User: The target is 2-iminobutanoate/2-iminopropanoate deaminase.

Target sequence: MSGKRSISIPGFEHRAPIPGAARVGNLLFSSAISGIDPETGQPADSASRQVELAFAHLQSLVDAAGTSLAHIGKMAIYVRDNAIRDAINEAWLEHFPDPDDRPARHIQLAELPGPLHLQIEVIALIPEGE

Starting minibinder: SDDALFDEAERAIEEIVRLAPPRYRPIFYYYLFRVRKARRKGEMTGEEAVAYAEEARAKLIELMQR

In silico complex, binder last:
């Protein structure tokens, strides 16, 4: 049994002294998830590609944490401007295709650092193992 | 059939995700979701999906040699 709440996410590092996610009990709390290209370590060069990569990073994060997209209860998305909403909805429908089985979602405008067009945060349940 | 080729491509990329070093897994989730999206939108043939999966495998081999 680990008493440590920080979860290390290989290949996804924050410049601030924060983990990629934290676990308290069976709840997972992610830090910011951005559209970073894993090969360059930099944000992708278009808003739509950043959206696609952010969702790819989300999938990798939930796998690394021992859960899945199906256990996400809440997704908060911070965006530079509302023009990105269509790209977000496209990725959203690809990852949560069942209208009766989707997380709660809230999108808010925010000033984001550098060339970032979005950041995602999630809260998920980590199911008990056998 | 086209559906069979898409199934083959998606399965191959899913295996690549499992084999990838954890730090590179998002690259291959990106490949996987791109194929799934192209399938739903009719923007790729099954043969193109198989070629795309072969591209993903070549990428994995390249990254594992670093």
């Amino acid at each position: 049994m680990s008493g440590k709440r920080s979860i290390s996410i290989p290949g996804f590092e924050h410049r601030a002294p924060i983990p990629g996610a934290a676990r308290v009990g069976n709840l997972l709390f992610s830090s910011a998830i951005s559209g970073i290209d894993p090969e360059t370590g930099q944000p992708a060069d278009s808003a739509s590609r950043q959206v696609e990569l952010a969702f790819a990073h989300l999938q990798s994060l939930v796998d690394a944490a021992g859960t899945s997209l199906a256990h996400i209860g809440k997704m908060a998305i911070y965006v530079r401007d509302n023009a990105i909403r269509d790209a977000i909805n496209e990725a959203w429908l690809e990852h949560f295709p069942d209208p009766d089985d989707r997380p709660a979602r809230h999108i808010q405008l925010a000033e984001l650092p550098g060339p970032l067009h979005l950041q995602i945060e999630v809260i998920a349940l980590i199911p008990e193992g056998e | 059939s086209d559906d069979a080729l898409f199934d083959e491509a998606e399965r191959a990329i899913e295996e690549i995700v499992r084999l990838a070093p954890p730090r590179y897994r998002p690259i291959f989730y990106y490949y996987l979701f791109r194929v799934r999206k192209a399938r739903r939108k009719g923007e790729m043939t099954g043969e193109e999906a198989v070629a795309y999966a072969e591209e993903a495998r070549a990428k994995l081999i390249e990254l594992m040699q670093r």

Expert: Every structure and binding outcome here is computed, not measured.

User: The first mutant combines binder swaps P26M, Y29S and Y30H. P26 touches target P38, H57 and S60; Y29 touches target A56, Q59, S60 and D63; Y30 touches target R49, E52 and L53. Does the binder become less sticky?

Expert: Yes, far less sticky, the prediction says. No reliable pose emerges, so the new contacts are unknown and no single swap can be blamed. The starting design remains the incumbent, the best so far.

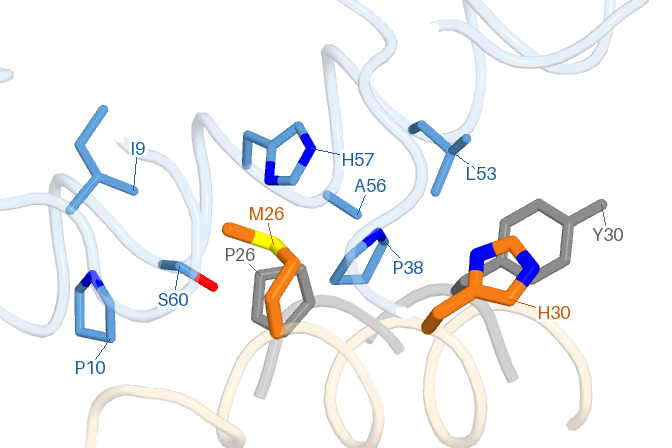
P26M and Y30H near target P38, L53, H57 and S60, with old side chains gray, new ones orange and target residues blue. Each close-up shows one of several predicted models, with close polar atoms joined by dashes; only those that persist from model to model count as bonds in the text.

User: Next come D7E, K37R and R57L. Only K37 has steady contacts, forming salt bridges with target E52 and E90 and touching E94. Is binding tightened or loosened?

Expert: Loosened, by the look of the model. R37 keeps the bridge to target E52 but only leans on E90, and binder I27 loses target E39. The other swapped positions still make no lasting contact, and the cause is unresolved.

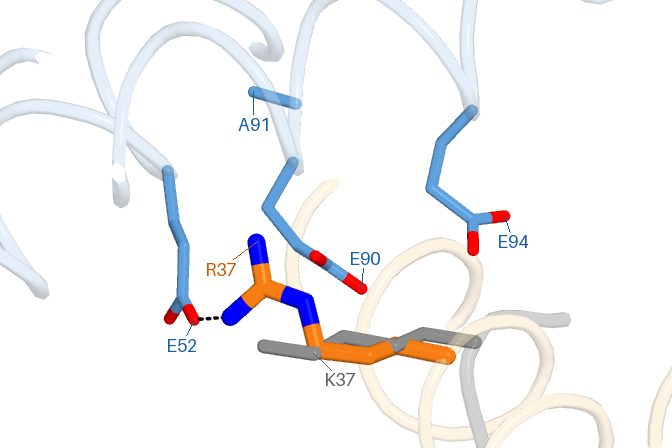
K37R beside target E52, E90 and E94.

User: Binder L63, in the third helix, grazes target E39. Would L63Y bind better or worse than the incumbent?

Expert: Worse, as predicted. The tyrosine rests against target E39 and hydrogen-bonds to it, while binder K59 stops nestling against that glutamate. The ring may displace a useful neighbor, so a new hydrogen bond need not be a net gain.

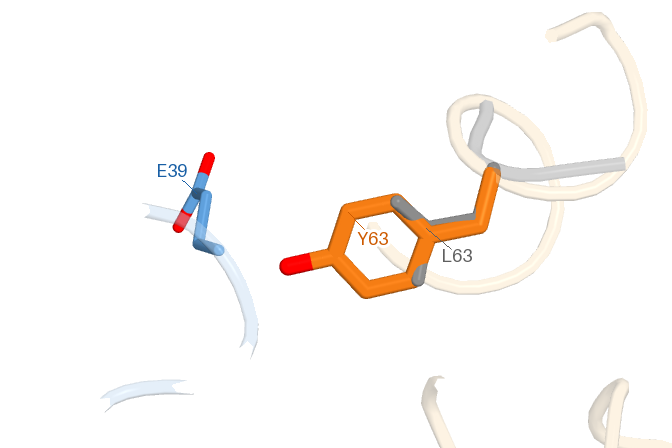
L63Y beside target E39.

User: Is it true that K37R alone, replacing the lysine that bridges target E52 and E90, would leave binding unaffected?

Expert: Yes, essentially unaffected in the prediction, so K37 stays. Arginine preserves the positive charge and the bridge to target E52, which may be enough. The earlier loss therefore probably involves D7E, R57L or the combination.

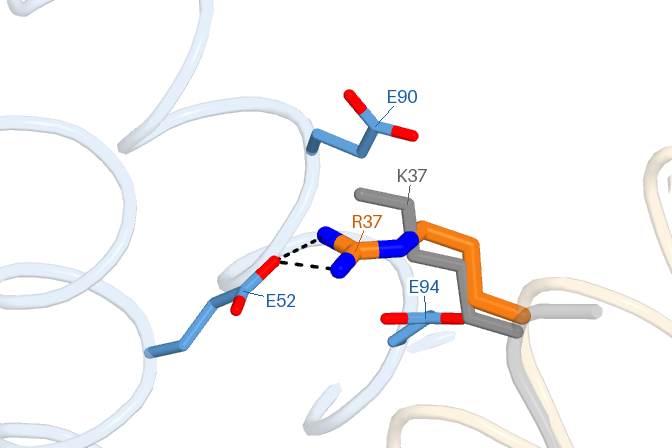
K37R among target E52, E90 and E94.

User: Binder Y29, in the second helix, lies across target A56, Q59 and S60 and hydrogen-bonds to D63. Does Y29T make the binder less sticky?

Expert: Yes, the modelled binder is much less sticky. Threonine reaches only target A56, and binder P26, I27 and K59 also lose contacts. It seems too short to cover this stretch of target helix or bring its hydroxyl to D63.

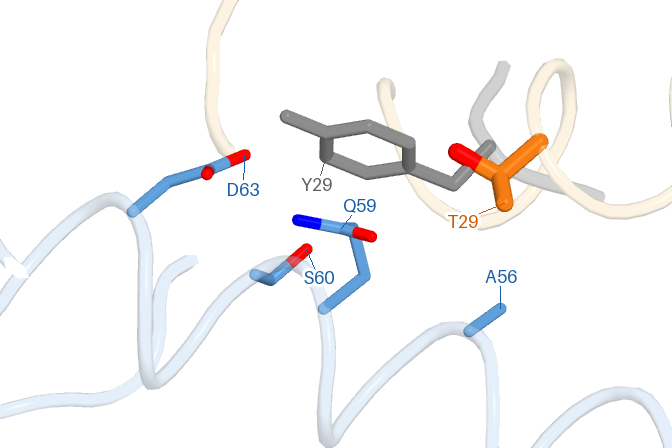
Y29T facing target A56, Q59, S60 and D63.

User: One turn along, binder F33 touches target Q59 and H95. With F33Y, is binding tightened or loosened?

Expert: Tightened, according to the model, and this mutant becomes the incumbent. Y33 trades target Q59 for E52, A91 and E94 while keeping H95. The added hydroxyl probably suits these polar surroundings and lets the ring settle between the target's helices.

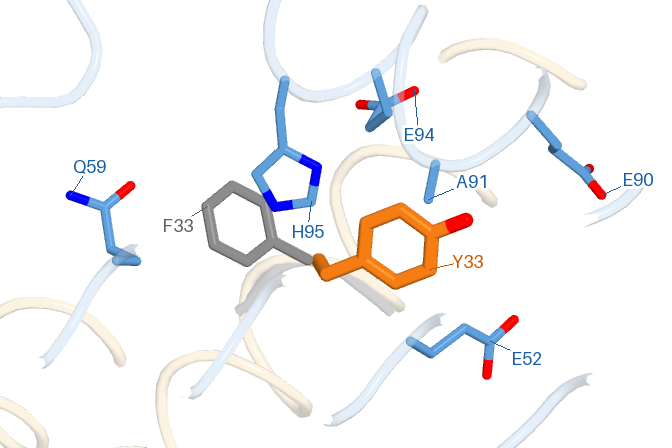
F33Y among target E52, Q59, A91, E94 and H95.

User: Would Y33L, replacing the ring now against target E52, A91, E94 and H95, bind better or worse than the incumbent?

Expert: Far worse, by prediction. Leucine retains only target H95. It likely lacks both the reach and the polar tip for this site, and a hydrogen bond gained between binder Y30 and target R49 does not compensate.

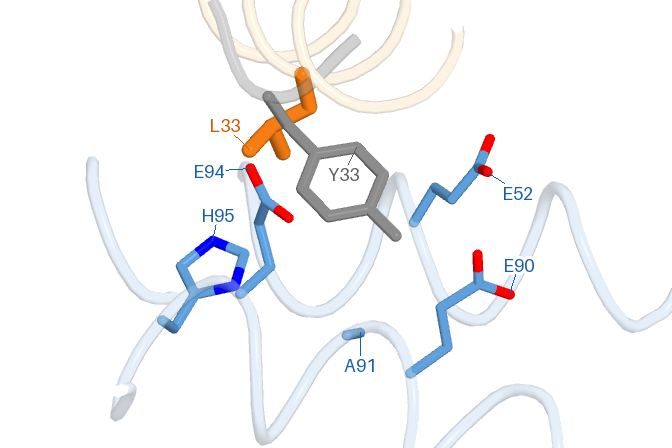
Y33L near target E52, A91, E94 and H95.

User: Binder Y24, R36 and R66 just brush target P38, E94 and E39, respectively. Is it true that Y24F, R36Y and R66Y together would leave binding unaffected?

Expert: No, predicted binding drops sharply. F24 settles against target P38, but Y36 only skims E94 and Y66 has no lasting contact. Binder Y33 loses target E52 and A91 while gaining a hydrogen bond to Q59. That rearrangement, or removing arginines near glutamates, could be responsible; the swaps cannot be separated.

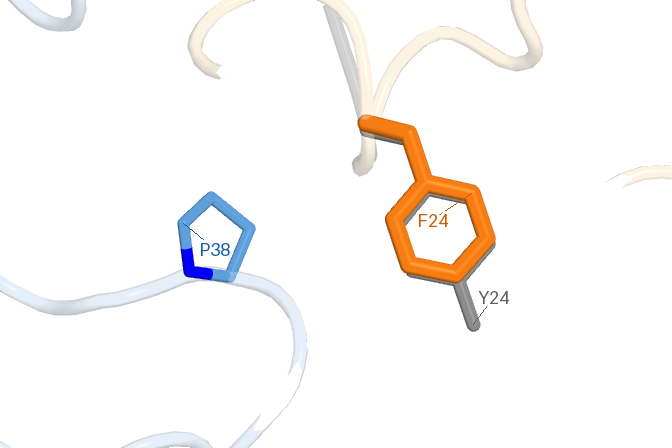
Y24F beside target P38.

User: Binder I27 sits against P38 and E39 in a target loop. Does I27M make the binder less sticky?

Expert: No, it is predicted to be about equally sticky, so I27 stays. Methionine keeps both contacts, suggesting that a flexible hydrophobic chain can stand in. Target E39 gains a salt bridge with binder R66 but also a like-charged neighbor in binder E62.

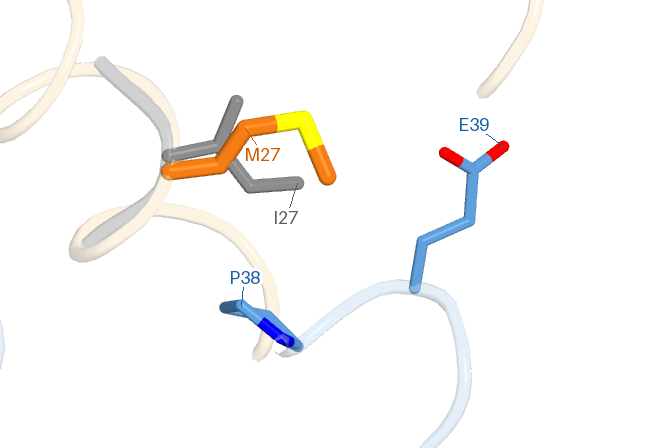
I27M against target P38 and E39.

User: Y29E replaces the tyrosine that covers target A56, Q59 and S60 and bonds to D63. Is binding tightened or loosened?

Expert: Greatly loosened, by the look of the prediction. Glutamate still touches target A56 and Q59, but puts a negative charge near D63, where tyrosine offers a hydrogen bond. Repulsion probably contributes, though neutral threonine also fares badly, so losing the ring and its reach may matter as much.

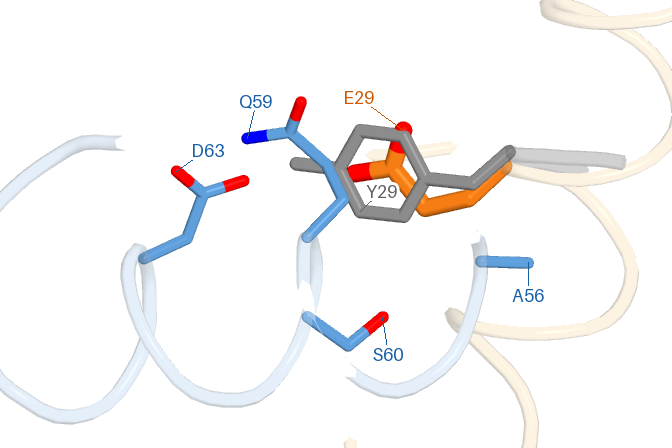
Y29E facing target A56, Q59 and D63.

User: Would I27F, replacing the isoleucine against target P38 and E39, bind better or worse than the incumbent?

Expert: Worse, in the model. Phenylalanine keeps target P38 but loses E39, which binder R66 and E62 approach instead. Since methionine is tolerated, a rigid ring probably fits this loop less well than an aliphatic chain.

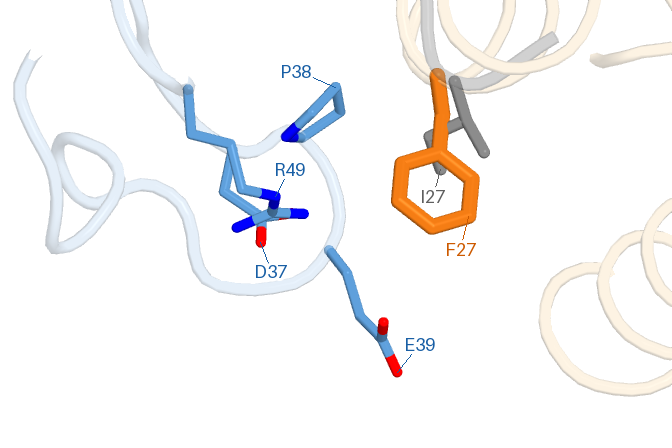
I27F near target P38 and E39.

User: Is it true that Y33S, removing the ring against target E52, A91, E94 and H95, would leave binding unaffected?

Expert: No, binding is expected to drop. Serine hardly reaches target E94 and H95, so a hydroxyl without the ring seems insufficient. The contacts do not explain why the predicted loss is milder than with leucine.

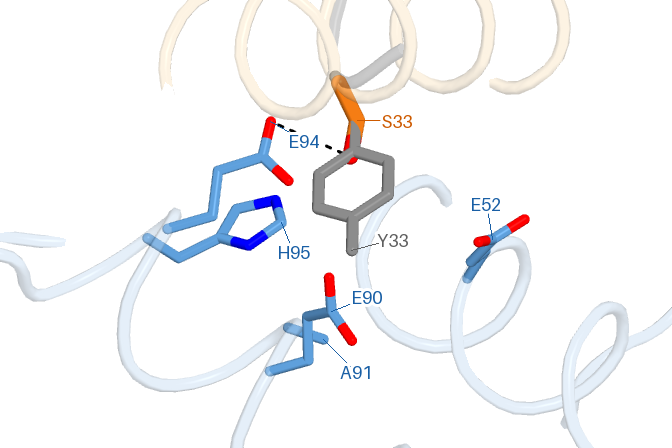
Y33S near target E94 and H95.

User: In the incumbent, P26 rests on target A56, H57 and S60. Does P26R make the binder less sticky?

Expert: Yes, less sticky in the prediction, and the pose shifts. Arginine hydrogen-bonds to the backbone of target G11 and touches F12, P38 and H57. Binder Y29 moves to target F12 and A64, giving up A56, Q59 and its bond to D63. The long side chain probably cannot fit without dislodging that tyrosine.

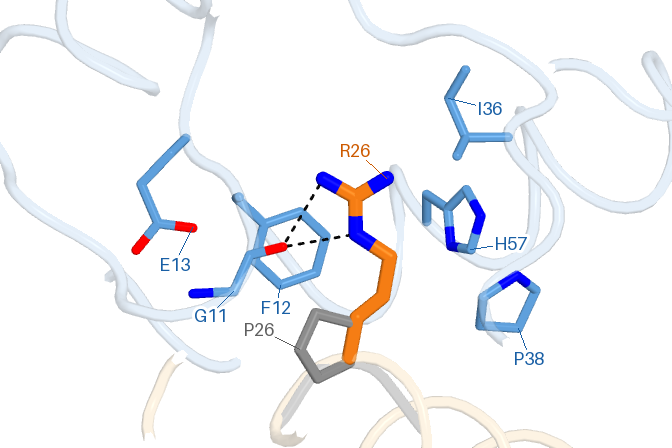
P26R near target G11, F12, P38 and H57, with the old binder laid onto the new pose.

User: With P26T, replacing that same proline against target A56, H57 and S60, is binding tightened or loosened?

Expert: Tightened, as modelled, making this the new incumbent. Threonine touches target P38, A56 and H57, hydrogen-bonds to H57 and S60, and bonds to S60 through its backbone too. It is compact yet, unlike proline, has a hydroxyl and a backbone NH, which likely suits this tight polar spot. Binder R25 also gains a salt bridge with target D63.

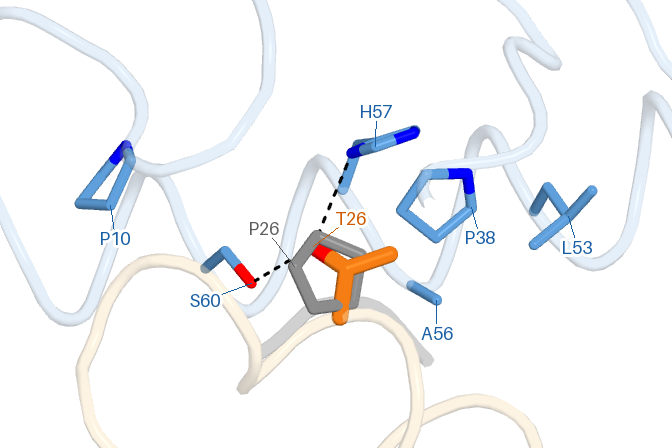
P26T among target P38, A56, H57 and S60.

User: Next are E8R, Y31R and K41R. Binder E8 and Y31 have no steady target contact, and K41 bridges to target E90. Would this mutant bind better or worse than the incumbent?

Expert: Better, by prediction, and all three swaps are carried forward. R41 keeps the bridge to target E90, while R8 and R31 make no lasting contact. Binder Y33 gains a hydrogen bond to the backbone of target A91, and binder R36 bridges to target E94. Binder Y30 loses its hydrogen bond to target E52, and binder K37 its bridge to target E90. Extra positive charge may suit this acidic surface, but no swap can be credited alone.

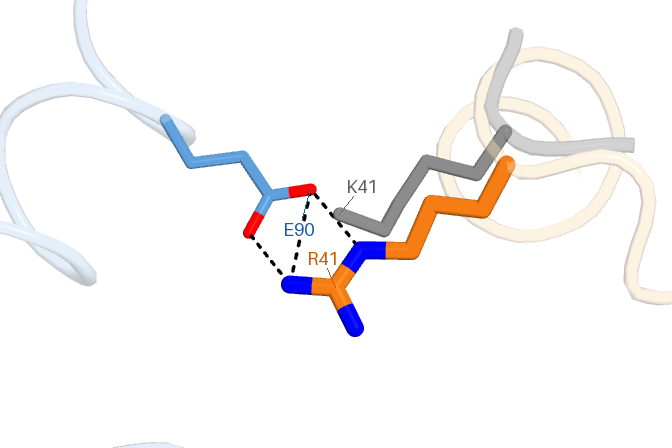
K41R beside target E90.

User: Binder V17, P21 and M64 have no steady target contact. Is it true that V17I, P21E and M64Q would leave binding unaffected?

Expert: Yes, computed binding is essentially unchanged, and the incumbent stays. The new residues do not engage the target either, which probably explains it.

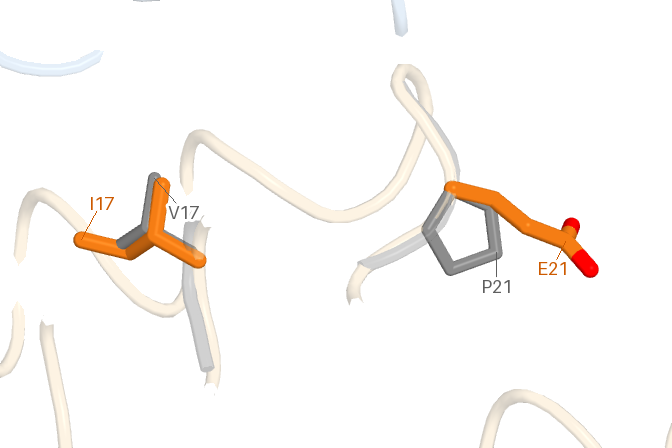
V17I and P21E, with no target residue close enough to be drawn.

User: Consider R25K, T26A and Y33F. R25 bridges to target D63, T26 hydrogen-bonds to target H57 and S60, and Y33 bonds to the backbone of target A91. Does the binder become less sticky?

Expert: Yes, far less sticky, as predicted. K25 only grazes target S60, A26 touches A56 and H57 without hydrogen bonds, and F33 retains just H95. Binder R34 also loses its bridge to target E52. Stripping these polar links plausibly explains the loss, though each swap's share is unknown.

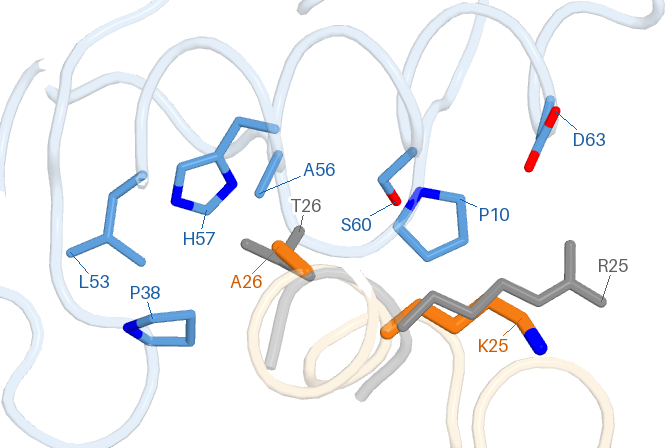
T26A and R25K near target A56, H57, S60 and D63.

User: Which design is best overall, and what does this target want?

Expert: The best carries E8R, P26T, Y31R, F33Y and K41R. It is predicted to bind far better than the starting design, with a confidently modelled interface.

Final sequence: SDDALFDRAERAIEEIVRLAPPRYRTIFYYRLYRVRKARRRGEMTGEEAVAYAEEARAKLIELMQR

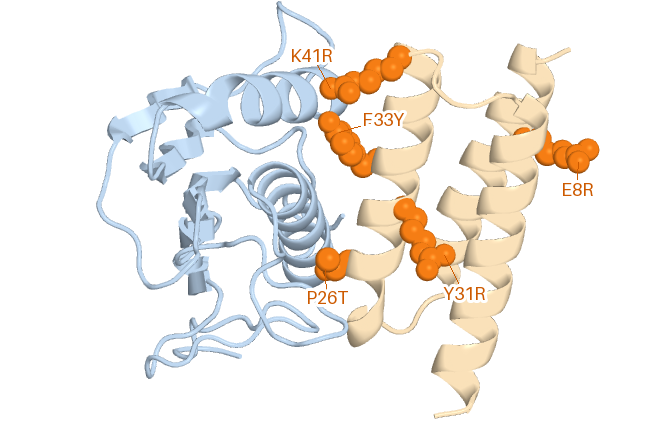
The final complex, with the target pale blue, the binder pale orange and side chains that differ from the start as orange spheres.

The predictions favor an interface carried by the binder's second helix. Position 26 prefers compact threonine, bonding to target H57 and S60. Positions 29 and 33 prefer tyrosine, one spanning target A56 and Q59 to reach D63, the other lying against target E52, A91, E94 and H95. Position 27 takes isoleucine or methionine against target P38 and E39. Binder Y30 meets target R49, E52 and L53, though it is never varied alone.

Around these, the favored design sets positive side chains against the target's acids: binder R25 with D63, binder R34 and K37 with E52, binder R36, R40 and R41 with the E90 and E94 patch, and binder K59 with E39.

The predictions argue against arginine at binder position 26, phenylalanine at 27, threonine or glutamate at 29, a side chain lacking either the ring or the hydroxyl at 33, and tyrosine at 63.